Scientist: The target is a transcriptional repressor from Actinomycetota, possibly just one domain of it.

Its sequence is: MRRPDELTRAFRAQGLKITPQRQLLFTLLHDNETHPTAEALYTVAHAQMPGISRRTVYQTLTDLVSMGELSSLAVGGGATRFDPNTAAHHHALCDECGALLDIYVDDLQFRAQGLEGFAASGATIVFNGRCATCVPNDLPNNPVINNKEHQQ

The starting minibinder, 84 residues long, is: GEEEVLKAISEKKLKKFKRYLKRNKEKVKELLKNPKDFFKNFPFSFLGLNSKEFQELIKEIDSKELLEIIKKIIKNSLKEIDKQ

Predicted structure:
């Protein structure tokens, strides 16, 4: 997801309305690592700006997804979650607590049966398991995780 | 308000959440000082706050009240950990 000022310019270039409400949503989503739901985003935005409507939140999320600035994730059977990380990556889902982690794979090799004659353009993978907090204390859990530590 | 939110959080999830807090006490205390960092980095999934059931509940609660309740649950849990 681009910076909020860049998104403001991109919205104007596409004829989309820019409001203080939408600019707040860009700020709340930018570098957000929690994969928020629409309602979680609304709750925080509405607490800061009580005039914001759910319609504005849902429409802004839809616009950002259609522009390629945001991904919608239907994982784990819960509410749809949104991912501002547009770099190519995959996810790990904790089956116990619902934690969702960004996973970067340098080289992925697998054998697939049933793709004969199918011109595949890519794949997305969700790893199912237990996060560090949900793994029993007597088992080691030392995954290598790519982390963007330079932004807050 | 607060009783409804607490009822929506299962005892199993709350136990795991307290384990996370015990392991990450200083990080969570720092996140509570900055509202933007809190929303962007706090693992709300440990409380089940990303579930469809909870998402319906929060539609009926004032947004500022809900955030205060969540912060209160966190602060009370940190106090319990410090007493142990």
């Amino acid at each position: 997801m681009r910076r909020p000022d860049e998104l403001t310019r991109a919205f104007r270039a596409q004829g989309l309305k820019i409001t203080p409400q939408r600019q707040l949503l860009f700020t709340l989503l930018h570098d957000n690592e929690t994969h928020p739901t629409a309602e979680a985003l609304y709750t925080v935005a509405h607490a800061q700006m009580p005039g914001i409507s759910r319609r504005t939140v849902y429409q802004t999320l839809t616009d950002l997804v259609s522009m390629g600035e945001l991904s919608s994730l239907a994982v784990g059977g819960g509410a749809t979650r949104f991912d501002p990380n547009t770099a190519a990556h995959h996810h790990a889902l904790c089956d116990e607590c619902g934690a969702l982690l960004d996973i970067y794979v340098d080289d992925l090799q697998f054998r697939a049966q049933g793709l004969e004659g199918f011109a595949a353009s890519g794949a997305t993978i969700v790893f199912n398991g237990r996060c560090a907090t949900c793994v029993p204390n007597d088992l080691p859990n030392n995954p290598v995780i790519n982390n963007k530590e330079h932004q807050q | 308000g607060e009783e409804e939110v607490l009822k929506a959080i299962s005892e199993k999830k709350l136990k795991k959440f307290k384990r996370y807090l015990k392991r990450n006490k200083e990080k969570v205390k720092e996140l509570l000082k900055n509202p933007k960092d809190f929303f962007k980095n706090f693992p709300f999934s440990f409380l089940g706050l990303n579930s469809k059931e909870f998402q319906e509940l929060i539609k009926e609660i004032d947004s500022k009240e809900l955030l205060e309740i969540i912060k209160k649950i966190i602060k009370n849990s940190l106090k319990e950990i410090d007493k142990q």

Where does it sit?

Colleague: On a surface spanning the target's helices and loop from Thr27 to Ala47, with patches around Ala79, Cys97 and Thr133. The complexes are predictions, and every effect on binding is computed from them rather than measured.

Scientist: What does F39L do, in the binder's third helix?

Colleague: Predicted binding is far weaker. Phe39 nestles among the target's Leu28, Pro36, Ala40, Leu41 and Val44, whereas the leucine mutant cannot be placed reliably. Leucine is also hydrophobic, so this patch probably needs the ring's size and shape.

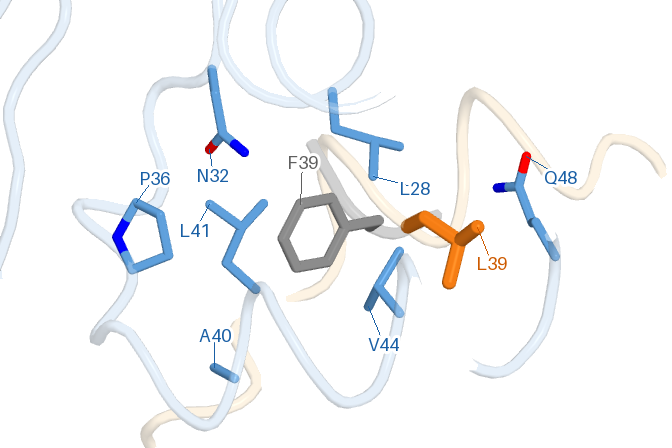
F39L, with the old side chain gray, the new one orange, and target residues including Leu28, Pro36 and Val44 blue. Dashes in these pictures mark polar contacts in a single prediction; the text counts only contacts that most of the models share.

Scientist: And S45F with K75E?

Colleague: The mutant ranks about the same, so the start remains the incumbent. In a binder loop, Ser45 touches the target's Gly98 and hydrogen-bonds to its Ala99 backbone. Phenylalanine trades that bond for packing along Cys97 to Ala99, which may compensate, while the binder's Lys52 and Gln55 lose some contact. Position 75, in helix 5, has no lasting target contact either way.

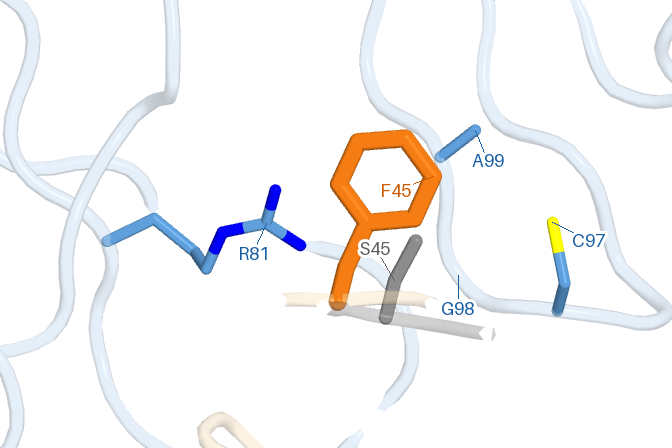
S45F beside target Cys97, Gly98 and Ala99.

Scientist: What about K52A, in helix 4?

Colleague: Predicted binding is essentially unchanged, and the edit is not kept. Lys52 rests against the target's Gly78 and Ala79, and alanine gives that up, suggesting the contact contributes little.

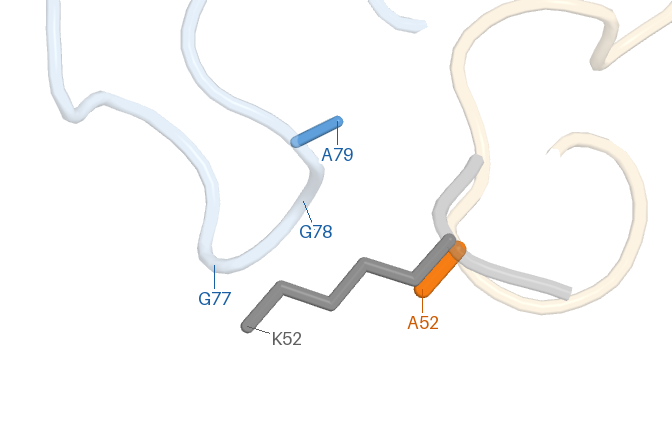
K52A near target Gly77, Gly78 and Ala79.

Scientist: How does the loop edit F46M fare?

Colleague: It ranks better and becomes the incumbent. Phe46 lies against the target's Cys97, Cys131 and Thr133. Methionine keeps Cys97 and Thr133, while the binder's Gln55 picks up the target's Ala79. A flexible hydrophobic chain may fit this spot more comfortably than a rigid ring.

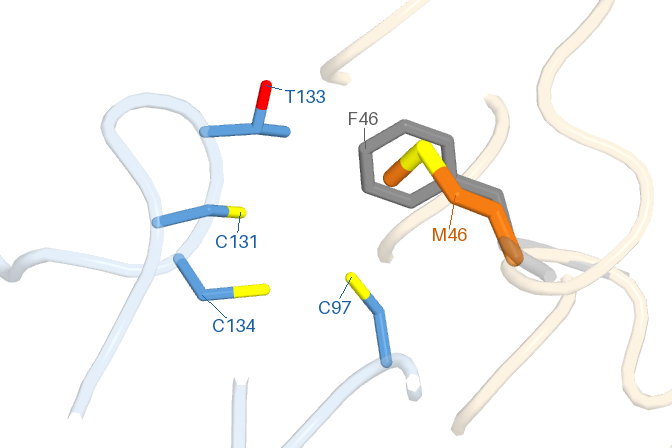
F46M with target Cys97, Cys131 and Thr133.

Scientist: What happens with F39V?

Colleague: It is predicted to impair binding severely and is dropped. No dependable bound arrangement emerges. Short, branched valine presumably cannot fill the hydrophobic patch that phenylalanine covers, and it also suits a helix less well.

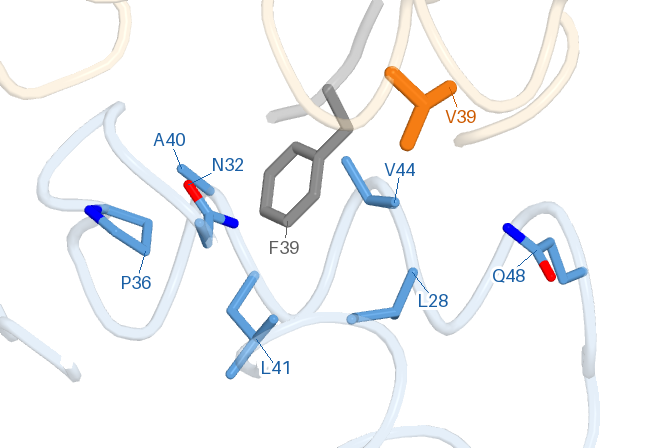
F39V among target Leu28, Pro36, Ala40, Leu41 and Val44.

Scientist: And N50K, in the loop before helix 4?

Colleague: This mutant ranks far worse, so the incumbent stands. Asn50 shares a backbone hydrogen bond with the target's Ala79, but with lysine the binder's placement becomes uncertain. Lysine could make that same bond, so the contact doesn't explain the result. Positive charge near the target's Arg81 is one possible cause.

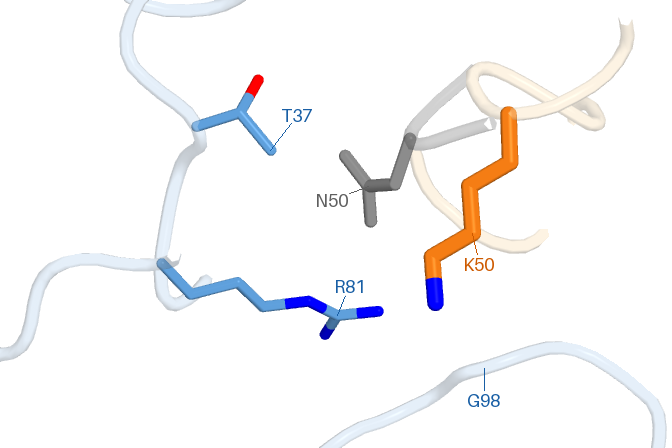
N50K near target Thr37, Arg81 and Gly98.

Scientist: What does N41R do in helix 3?

Colleague: Predicted binding is stronger, and the edit joins F46M in the incumbent. Asn41 only grazes the target's Glu33 and Thr34. Arginine lies against Glu33, forms a salt bridge with it and hydrogen-bonds to the Asp31 backbone. Its reach and charge seem to suit this acidic loop, even though the binder's Asn50, Gln55 and Lys59 lose contacts.

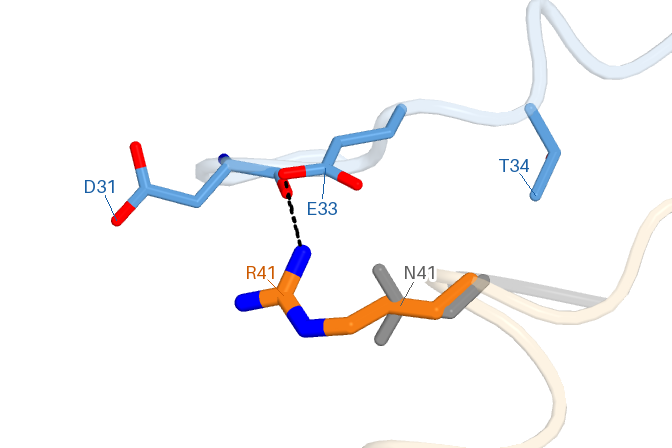
N41R beside target Asp31, Glu33 and Thr34.

Scientist: How about Y20E with R23G, both in helix 2?

Colleague: Together they rank worse, and neither is kept. Tyr20 brushes the target's Thr133, and glutamate makes a hydrogen bond there. Glycine, however, loses Arg23's hydrogen bonds to the target's Ala132 backbone and Asn137, and may loosen the helix. The salt bridge from binder Lys16 to target Glu96 also goes. The edits' effects can't be separated here.

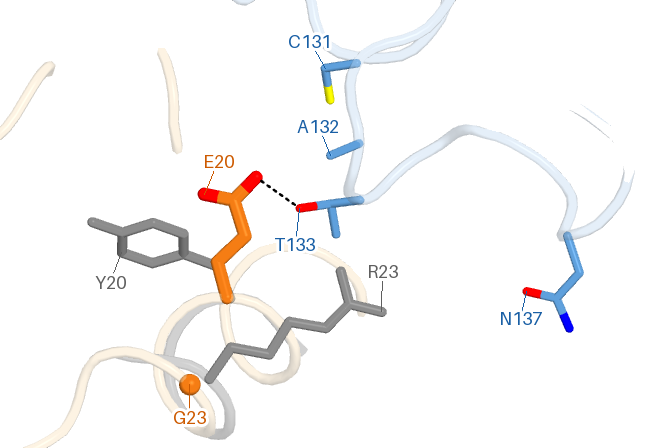
R23G and Y20E with target Ala132, Thr133 and Asn137.

Scientist: And R19D with F42I?

Colleague: The pair is predicted to impair binding and is set aside. In helix 2, Arg19 hydrogen-bonds to the backbone of the target's Thr133, which aspartate hardly reaches. Binder loop position 42 skims the target's Thr34 with either side chain. The lost bond is a plausible cause, though F42I could contribute.

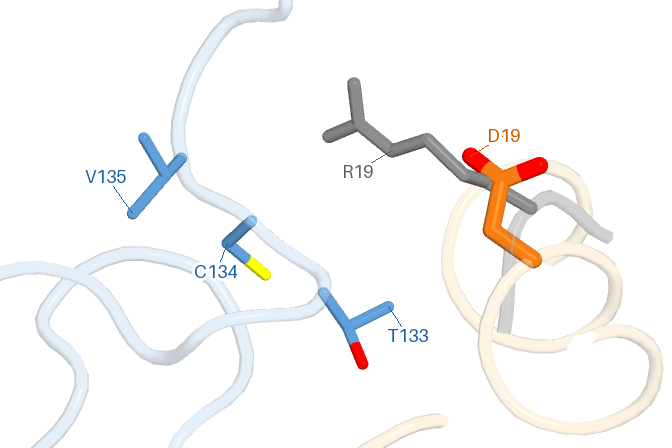
R19D near target Thr133, Cys134 and Val135.

Scientist: What comes of K40L, in helix 3?

Colleague: Predicted binding is much weaker, so lysine stays. Lys40 hydrogen-bonds to the target backbone at Thr27 and His30 and lies along Leu28 and Asn32. Leucine retains only the Asn32 contact and a main-chain bond to the target's Glu33. Lysine's amino group probably anchors the end of that target helix, and contacts gained elsewhere don't make up the loss.

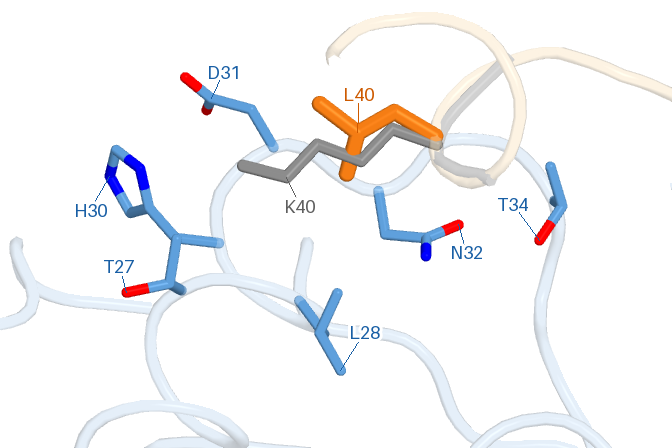
K40L among target Thr27, Leu28, His30 and Asn32.

Scientist: What about K12R together with S63A?

Colleague: That mutant ranks worse and is not carried forward. In helix 2, either residue at position 12 forms a salt bridge with the target's Glu96. In helix 5, alanine keeps Ser63's packing against the target's Thr43, His46 and Ala47 but loses the hydrogen bond to His46. The missing hydroxyl may matter, though neither edit is isolated, and binder Arg41 also loses its bond to target Asp31.

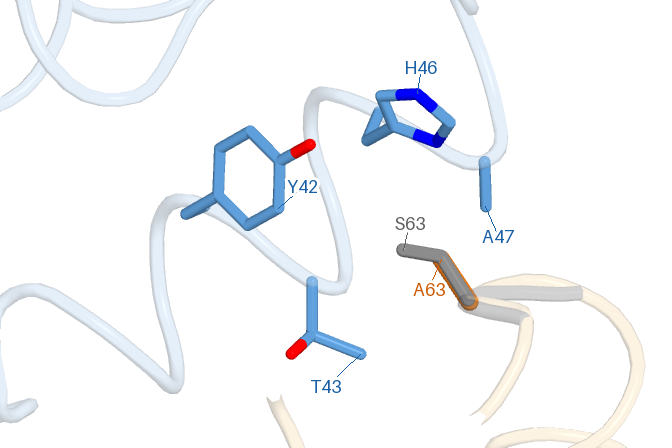
S63A beside target Thr43, His46 and Ala47.

Scientist: And F39P with S63D?

Colleague: It ranks far below the incumbent, which stays. The prediction finds no trustworthy way to seat the binder. Proline removes the ring from the target's hydrophobic patch and may distort helix 3, while aspartate puts a charge where serine fits against the target's His46. Either could be responsible.

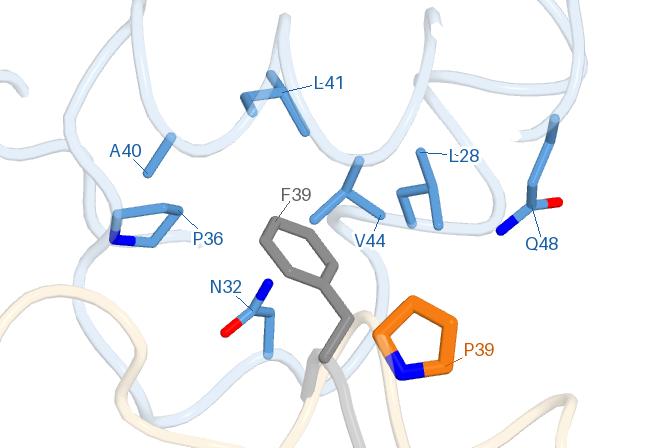
F39P with target Leu28, Pro36, Leu41 and Val44.

Scientist: How does K40M compare?

Colleague: It is predicted to impair binding greatly and is discarded. Methionine preserves lysine's packing against the target's Leu28 and Asn32, yet the hydrogen bonds to Thr27, His30 and Glu33 disappear. Taken with the leucine mutant, this suggests that a nonpolar chain cannot stand in for the charged, hydrogen-donating tip.

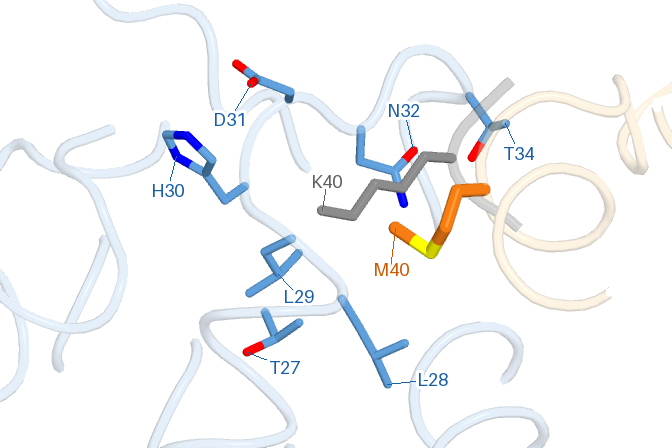
K40M near target Thr27, Leu28, His30 and Asn32.

Scientist: What does Y20Q do?

Colleague: Predicted binding is far weaker, so tyrosine remains. Tyr20 has only glancing contact with the target's Thr133, while glutamine settles against both Cys97 and Thr133. Around it, the binder's Arg19 and Met46 lose their hold on Thr133 and Arg23 gains one. The contacts don't readily explain so large a drop; perhaps the ring helps position its neighbours.

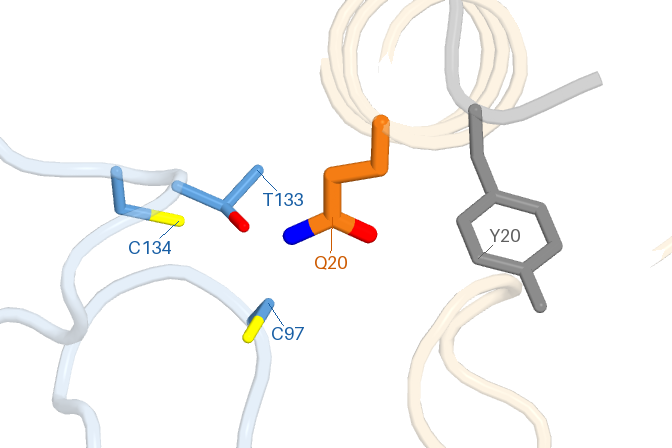
Y20Q beside target Cys97, Thr133 and Cys134.

Scientist: And K16R with N50L?

Colleague: The pair is predicted to improve binding, and both edits enter the incumbent. In helix 2, Lys16 forms a salt bridge with the target's Glu96; arginine instead hydrogen-bonds to that residue's backbone and lies against Cys97 and Cys134. Asn50 by now only skirts the target's Thr37, Ala79 and Arg81, whereas leucine rests on Thr37. Closer packing at either position could explain the gain, so neither gets sole credit.

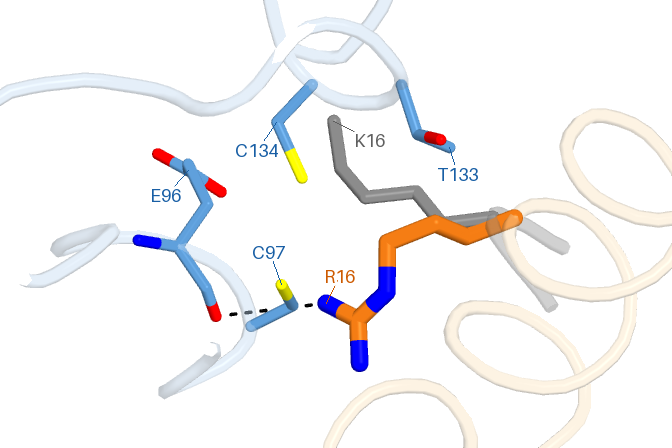
K16R with target Glu96, Cys97 and Cys134.

Scientist: What about S63D alone?

Colleague: It ranks far worse, and serine is retained. Ser63 fits against the target's Thr43, His46 and Ala47, bonding to the histidine, but the aspartate mutant has no convincing bound position. This spot probably cannot accommodate a larger, charged group, even with binder Phe39 intact.

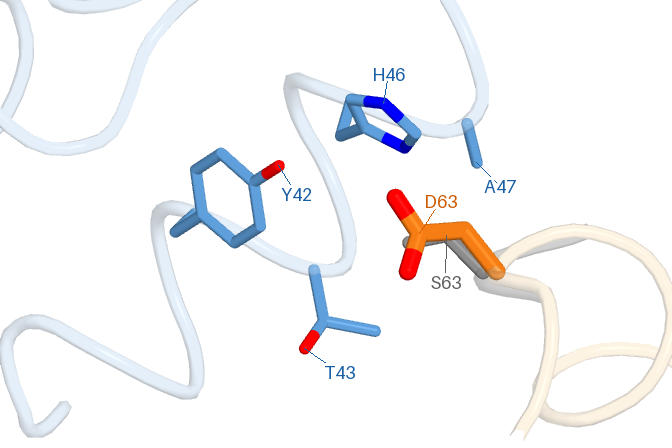
S63D laid onto the earlier design's pose, beside target Thr43, His46 and Ala47.

Scientist: How does R23Q fare?

Colleague: Predicted binding holds about level, and the incumbent is unchanged. Glutamine gives up Arg23's hydrogen bonds to the target's Ala132 and Asn137 and merely brushes Thr133. Those bonds appear dispensable, so the drop with Y20E and R23G may owe more to losing tyrosine or putting glycine in a helix.

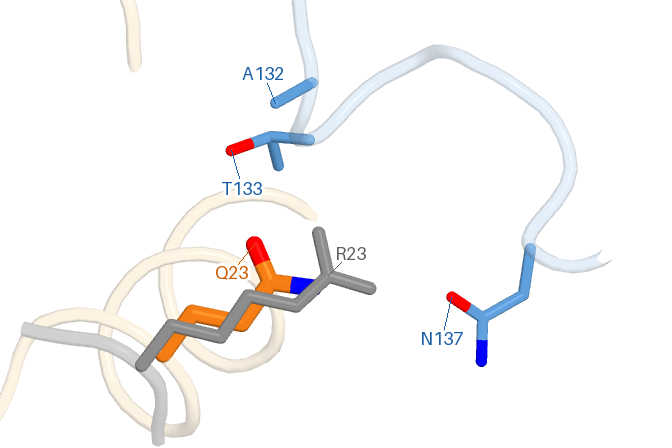
R23Q near target Ala132, Thr133 and Asn137.

Scientist: And R19W?

Colleague: The mutant ranks worse and is not kept. Tryptophan replaces Arg19's hydrogen bond to the target's Thr133 backbone with faint contact at Thr133 and Asn137, and binder Arg16 slips off target Cys97. As with aspartate here, losing a long, flexible hydrogen-bond donor is the likely cost.

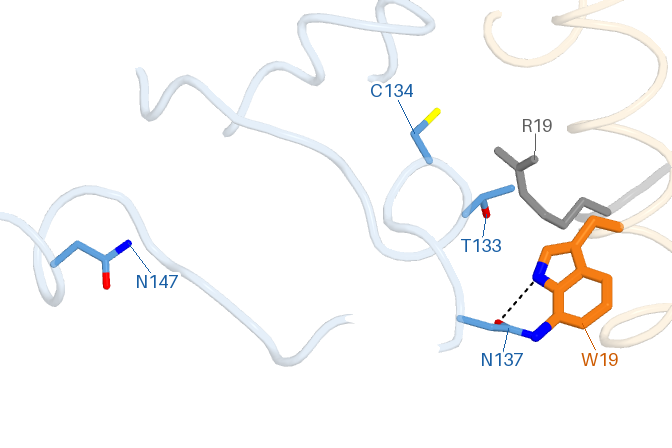
R19W beside target Thr133, Cys134 and Asn137.

Scientist: Which design comes out best overall?

Colleague: The one carrying K16R, N41R, F46M and N50L, whose predicted binding is far stronger than the start's, with a confidently modelled interface.

Its sequence is: GEEEVLKAISEKKLKRFKRYLKRNKEKVKELLKNPKDFFKRFPFSMLGLLSKEFQELIKEIDSKELLEIIKKIIKNSLKEIDKQ

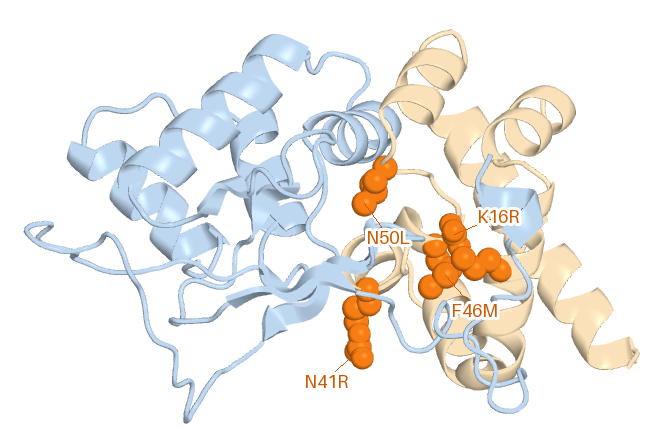
The whole final complex, with the target pale blue, the binder pale orange and side chains that differ from the start as orange spheres.

Scientist: So what does this target want from a binder?

Colleague: The predictions favor an aromatic Phe39 on the target's hydrophobic patch, Lys40 donating hydrogen bonds to the target backbone at Thr27 and His30, and a small, polar Ser63 against the target's His46. They also favor a positive Arg41 beside the target's Glu33, a flexible Met46 on its Cys97 and Thr133, and Arg16 with Leu50, judged only as a pair. In binder helix 2, Arg19 and Tyr20 are worth keeping, although the tyrosine makes little direct contact.

They disfavor smaller aliphatic residues at binder position 39, nonpolar replacements at 40, aspartate at 63, lysine at 50, glutamine at 20 and tryptophan at 19. Positions 23, 45, 52 and 75 look more forgiving, at least toward glutamine, phenylalanine, alanine and glutamate respectively.